The target is a bacterial DOPA-dioxygenase-like protein: MNKKTDITGFHAHIYFDTVSREAAARIREGLGAKFDVRLGRWHEQRVGPHPKSMYQVAFLPHQFGEVVPWLMVNREGLDILVHPETGDDVKDHTDNSLWLGEKLPLNIEFLQRLKTI

The starting binder is a nanobody, numbered sequentially along its chain: QVQLQESGGGLVQPGGSLRLSCAASGFTISDYGMSWVRQAPGEGREWVSGISYSSAWIDYADSVKGRFTIARDNVKNTLYLLMDSLKSDDTAVYYCAKAKGLSFGYEPGEYASWGQGTQVTVSS

Predicted structure:
């Protein structure tokens, strides 16, 4: 049985390493030039459930059809996690997630611990 | 040409208030992300507050949250920073910065144009 679930926003996480840092910067500049999105801080070290360097981009549900296709064709081979904000962080990073490129190993256990505390 | 001119700085006692203004010319302020960035003596530039082109996204550095308010007057093509409850740590040159596009970022390299700055000094 499907419950009514409200999506209040989306996050995209652009993953990179030392070699691809400049590609991540080009993607970021393109997103900010073209869309009214929230560009998050650069995280050079791992934070939260993320297995490598990334930055987050937040955008609104009505922008999904513009932002995600742009990322599909402009990601320069970088892996990108796109997920909704539904209030269930575990599901949002698992069942509700969309991966562009390769699916990376998220620390889901980290998210499960935050939910119980 | 794109020009940004800050004003409204000055000497103020702790707990005081100031309103900074940034008059923009050569572009329409509501077409770009805009930010206030400050630089204390001997320090790097510190992002203070940003507003996206539509005002859908507004953010503040933790050190100023609750005390500062960014605002924009599209008719006057002017960006404002309303500063309340000023502290000595707020002493800096304050710069207005125009983003390269619709969104603001947190790093100085993400800005296309900068004003000359206005000095804010908080001392008893």
């Amino acid at each position: 049985m499907n419950k009514k679930t409200d999506i209040t926003g989306f996050h995209a996480h652009i993953y990179f390493d030392t070699v691809s840092r400049e590609a991540a910067a080009r993607i970021r500049e393109g997103l900010g030039a073209k869309f009214d999105v929230r560009l998050g801080r650069w995280h050079e070290q791992r934070v939260g459930p993320h297995p490598k360097s990334m930055y987050q981009v937040a955008f609104l549900p009505h922008q999904f059809g513009e932002v995600v296709p742009w990322l599909m064709v402009n990601r320069e081979g970088l892996d990108i996690l796109v997920h909704p904000e539904t209030g269930d962080d575990v599901k949002d990073h698992t069942d509700n997630s969309l991966w562009l490129g390769e699916k990376l190993p998220l620390n889901i256990e980290f998210l499960q611990r935050l939910k119980t505390i | 040409q794109v020009q940004l001119q800050e004003s409204g700085g000055g000497l103020v006692q702790p707990g005081g208030s100031l309103r900074l203004s940034c008059a923009a010319s050569g572009f329409t302020i509501s077409d770009y992300g805009m930010s206030w960035v400050r630089q204390a003596p001997g320090e790097g530039r510190e992002w203070v507050s940003g507003i996206s082109y539509s005002s859908a996204w507004i953010d503040y550095a933790d050190s100023v949250k609750g005390r500062f308010t960014i605002a924009r007057d599209n008719v006057k093509n002017t960006l404002y920073l309303l500063m309340d409850s000023l502290k000595s740590d707020d002493t800096a040159v304050y710069y207005c910065a125009k983003a390269k596009g619709l969104s603001f970022g947190y790093e100085p390299g993400e800005y296309a144009s900068w004003g000359q700055g206005t000095q804010v000094t908080v001392s008893s």

The site runs from a target helix (R28 to K34) into a loop (F35 to W42), with A58, F59 and L60 alongside. The binder's CDR2 gathers around target D36 and R38, while CDR3 meets both helix and loop. All structures here are computed, and each verdict rests on a predicted interface score, not a measured affinity. Every mutant is made from, and compared with, the best design so far, called the template.

Q: What does L102->V/S103->A do in CDR3?

A: It comes out ahead in the prediction and becomes the template. Both positions keep their backbone hydrogen bonds to target G32, and valine rests on F35 as leucine did. Alanine gives up serine's bonds to the target backbone but still fits against G32 and L39, while binder E107 gains contact with W42. Neither mutation can be credited separately.

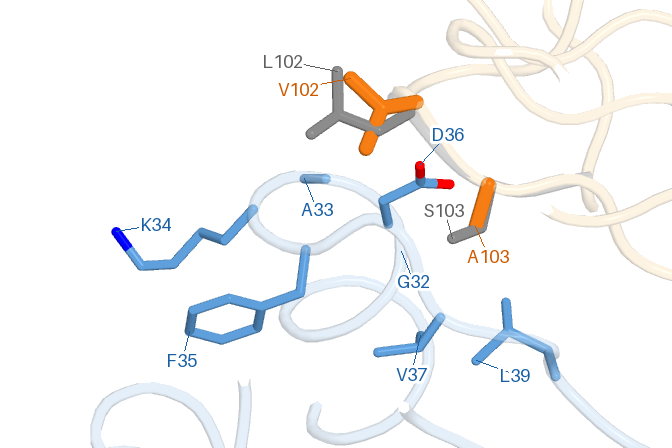
L102->V/S103->A near target G32, F35 and L39, with old side chains gray, new ones orange and target residues blue. In every panel, a dashed line is a polar contact in that particular model; a bond that most other predictions lack is treated as absent in the text.

Q: How does G101->R/V102->M fare?

A: It ranks far worse. Binder G101 only grazes target G32 and A33, and V102 lies against F35. The mutant has no reliable pose, so crowding by the longer side chains is only a guess.

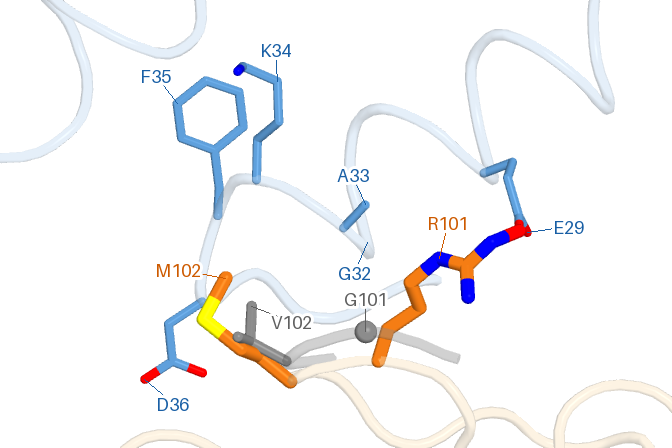
G101->R/V102->M beside target G32, A33 and F35.

Q: What about V102->P/A103->K?

A: The calculation strongly disfavors it and cannot place the binder with confidence. Both original residues bond to target G32 through their backbones. Proline lacks an amide hydrogen and lysine needs more room than alanine, so either could upset that arrangement.

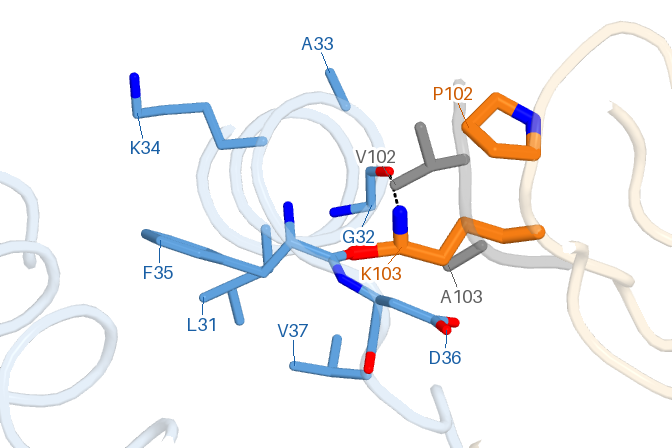
V102->P/A103->K near target G32, F35 and V37.

Q: Does V102->K alone change anything?

A: It ranks about the same, so valine stays. Lysine preserves the bond to target G32 and the packing on F35, and adds packing on K34 and a hydrogen bond to its backbone. Binder E107 loses touch with target W42, possibly offsetting the gain.

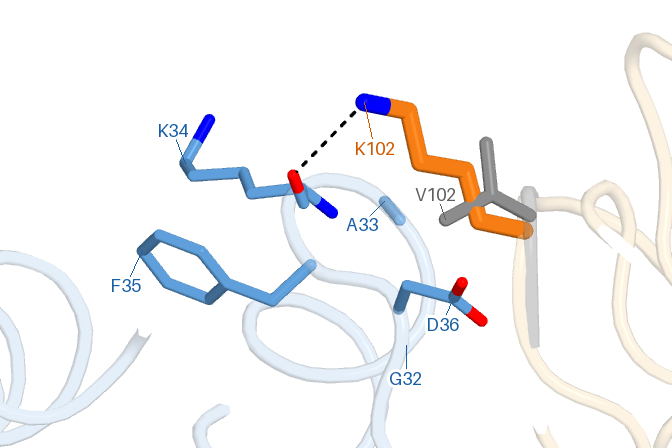
V102->K beside target G32, K34 and F35.

Q: What happens with A103->Y?

A: It falls far behind in the prediction, with no dependable pose. Alanine's methyl group sits against target G32 and L39, where an aromatic ring probably has no room.

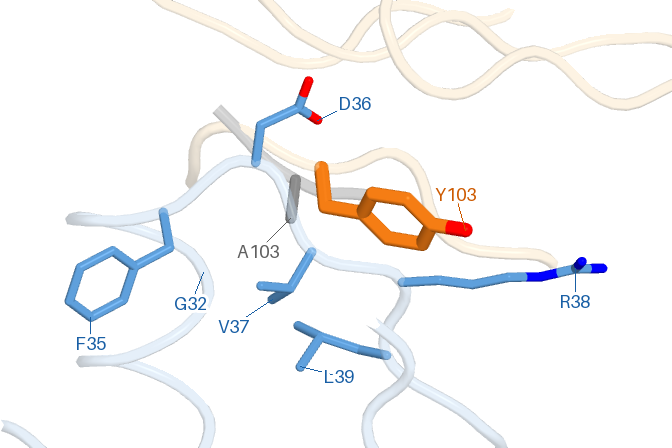
A103->Y with target G32, V37 and L39.

Q: How do the aromatic swaps Y53->W/Y106->F compare?

A: They are roughly level by the score, and the template stands. Tryptophan retains tyrosine's packing on target D36 and adds a hydrogen bond to it. Phenylalanine still lies on target G40 and R41 but, lacking the hydroxyl, drops the bond to R38.

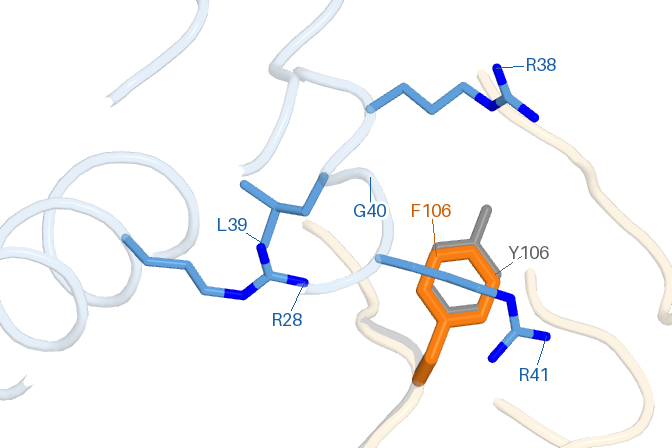
Y106->F near target R38, G40 and R41.

Q: What follows from S54->F/D59->M in CDR2?

A: The mutant is far inferior by the score, and its placement is uncertain. In the template, S54 hydrogen-bonds to target D36 and D59 forms a salt bridge with target R38. Hydrophobic replacements can supply neither interaction, which plausibly explains the drop.

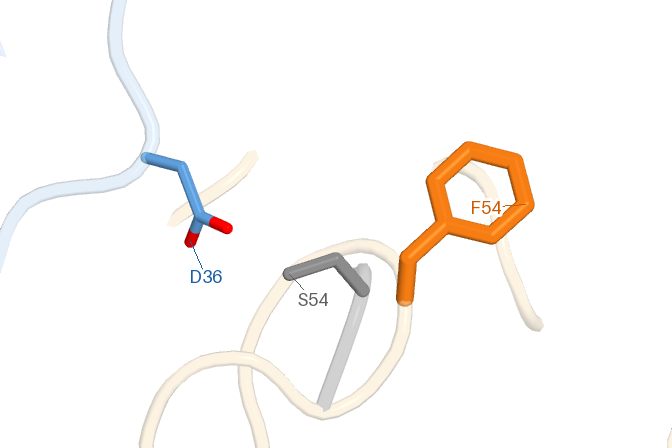
S54->F by target D36, laid onto the template's pose.

Q: And the charged pair Y53->K/Y106->E?

A: The prediction is essentially unchanged, and neither is kept. Lysine gives up most of tyrosine's contact with target D36. Glutamate leaves target G40, stays against R41 and turns the hydrogen bond with R38 into a salt bridge. Neither ring appears essential.

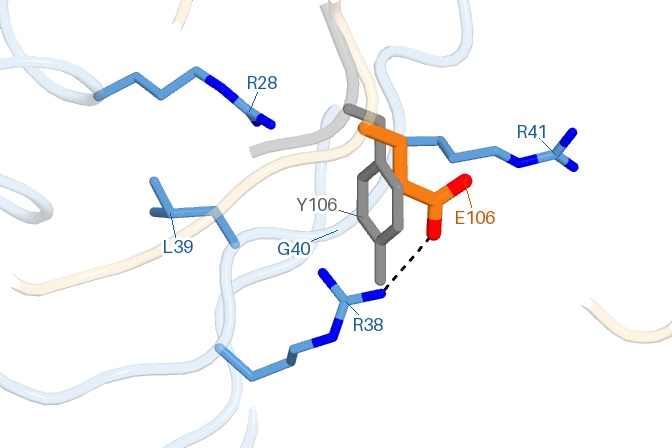
Y106->E near target R38, G40 and R41.

Q: Where does W57->D/Y106->E land?

A: Far behind in the prediction, without a trustworthy pose. Binder W57 spreads across target D36 to R38 and A58 to L60, and hydrogen-bonds to the D36 backbone. Since Y106->E is tolerated in the previous mutant, the likely cause is trading that broad ring for a small acid.

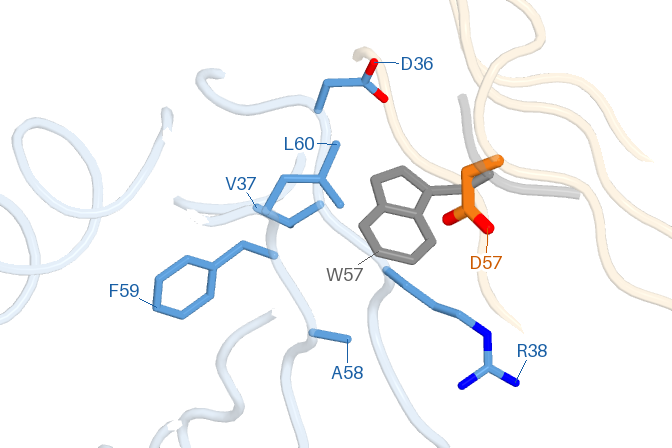
W57->D overlaid on the template's pose, by target D36 to R38 and A58 to L60.

Q: What is the effect of W57->F/V102->G?

A: It is heavily disfavored by the calculation, which settles on no clear pose. Phenylalanine cannot make tryptophan's hydrogen bond to target D36, and glycine removes the side chain lying on F35 and may loosen CDR3. Either loss could be responsible.

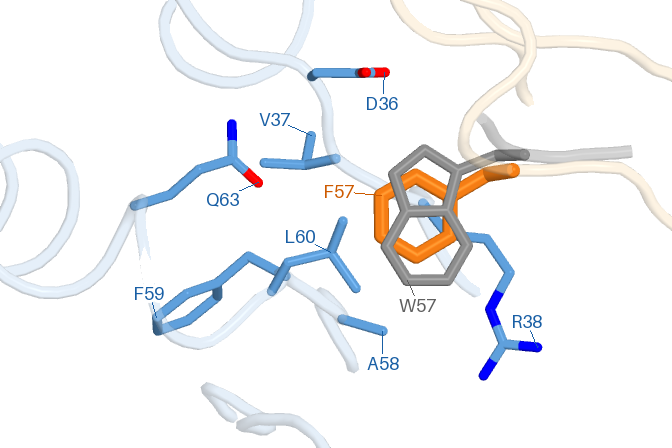
W57->F facing target D36, R38 and L60.

Q: How does A56->R do?

A: It roughly ties with the template and is not carried forward. Alanine hardly reaches target D36, whereas arginine forms a salt bridge with it and leans on L60. The added contacts do not explain the flat result.

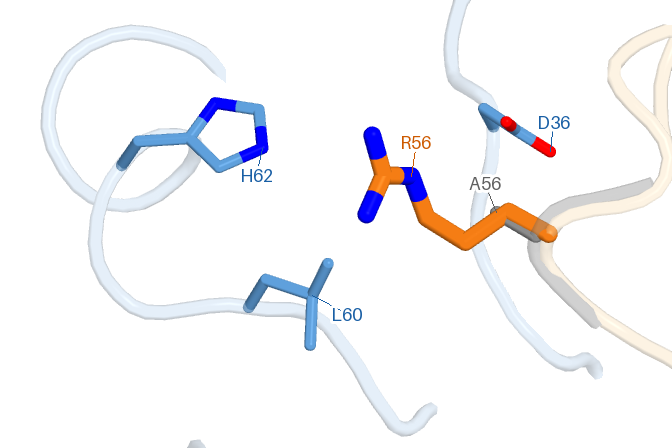
A56->R near target D36, L60 and H62.

Q: What does A103->W bring?

A: It ranks much worse, and no convincing pose emerges. As with tyrosine, the ring probably cannot fit where alanine meets target G32 and L39, and may pull apart the backbone bond to G32.

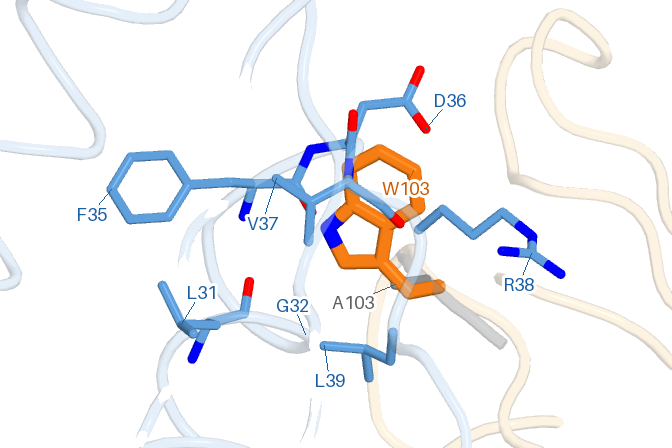
A103->W placed on the template's pose, near target G32, V37 and L39.

Q: What comes of Y53->A/V102->K?

A: This mutant is superior by the score and takes over as the template. Tyrosine's packing on target D36 gives way to hydrogen bonds from the binder backbone at A53 and S54. Lysine keeps valine's contacts with target G32 and F35 and also touches D36, though binder E107 leaves W42. Because V102->K alone is neutral, the gain presumably comes from Y53->A or from the combination.

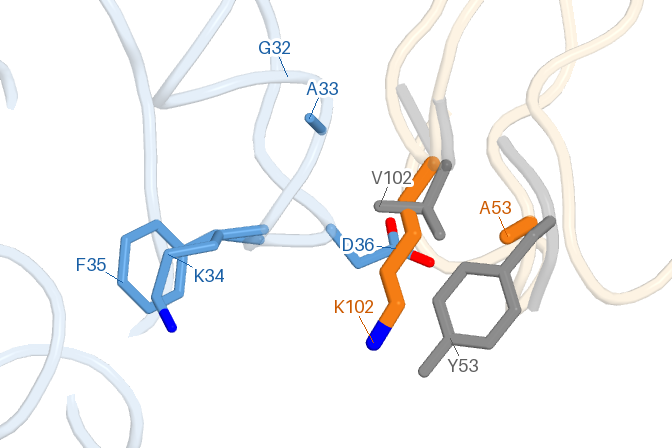
Y53->A/V102->K around target G32, F35 and D36.

Q: How about two amides, S54->N/W57->Q?

A: They rank far worse. Asparagine keeps serine's bonds to target D36. Glutamine hydrogen-bonds to target R38 and the A58 backbone, but loses tryptophan's bond to D36 and packs only on V37 and R38. Binder K102 also leaves target F35. New contacts elsewhere apparently cannot replace the ring's coverage.

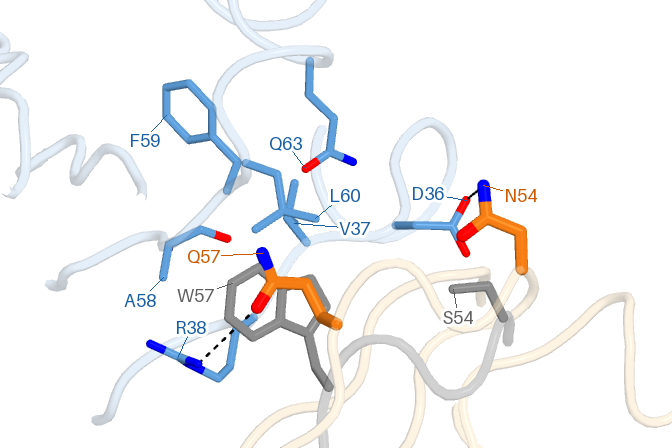
S54->N/W57->Q with target D36, R38, A58 and L60.

Q: What happens with E107->Y in CDR3?

A: The calculation favors it, and it joins the template. Glutamate has no steady target contact, whereas tyrosine lies against target R41 and W42 and hydrogen-bonds to the W42 backbone. Their flat side chains suit an aromatic neighbor, which likely extends the interface.

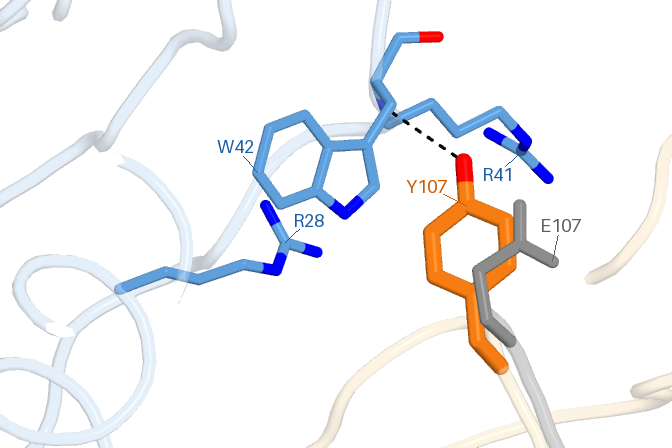
E107->Y near target R28, R41 and W42.

Q: How does S52->G/S54->I compare?

A: It comes out behind in the prediction. Both serine hydroxyls hydrogen-bond to target D36, while glycine scarcely reaches it and isoleucine offers only packing and the existing backbone bond. Despite a new backbone bond from binder A56, the carboxylate seems to prefer its hydroxyl partners.

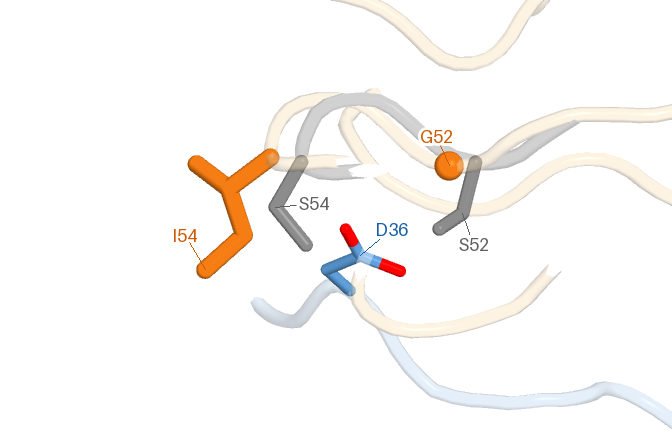
S52->G/S54->I beside target D36.

Q: What does G101->Y do?

A: It is inferior by the score, so glycine stays. Where glycine skims the target helix, tyrosine packs against E29, G32 and A33. However, binder K102 loses its packing on target D36, and A103 on G32 and V37, suggesting that the ring displaces its neighbors.

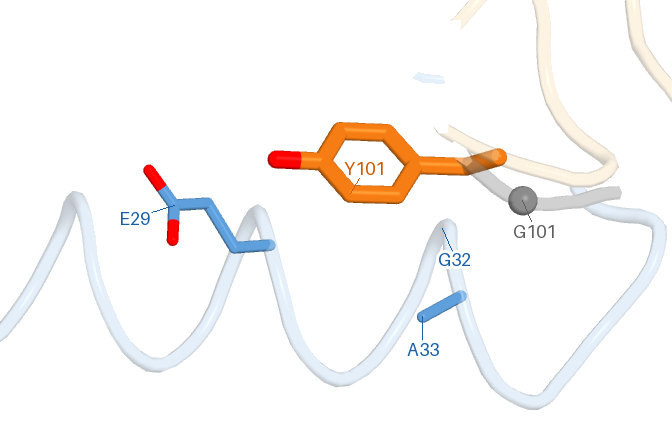
G101->Y against target E29, G32 and A33.

The best design carries Y53->A/L102->K/S103->A/E107->Y and ranks far better than the start, with a confidently predicted interface: QVQLQESGGGLVQPGGSLRLSCAASGFTISDYGMSWVRQAPGEGREWVSGISASSAWIDYADSVKGRFTIARDNVKNTLYLLMDSLKSDDTAVYYCAKAKGKAFGYYPGEYASWGQGTQVTVSS

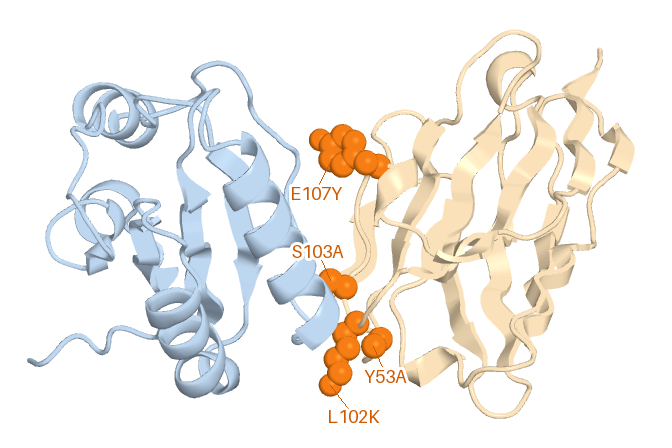
The final complex, with the target pale blue, the binder pale orange and side chains that differ from the start as orange spheres.

In CDR2, the predictions favor small hydrogen-bonding partners for target D36: serines at binder positions 52 and 54, helped by the backbone of A53. They also favor tryptophan at 57, covering the target's loop and strand. Every mutant replacing it falls far behind, although each carries a second mutation. Binder D59 and E110 supply acids for target R38 and R28, but neither is tested alone.

In CDR3, the predictions favor keeping the backbone of 102 and 103 against target G32. Position 103 appears to need a small side chain, while 102 accepts valine or lysine over target F35. Position 106 tolerates some variety, and tyrosine at 107 adds useful contact with target R41 and W42. The changes to avoid, by these calculations, are bulk at binder positions 101 and 103, hydrophobic replacements for the serines facing target D36, and anything smaller than tryptophan at 57.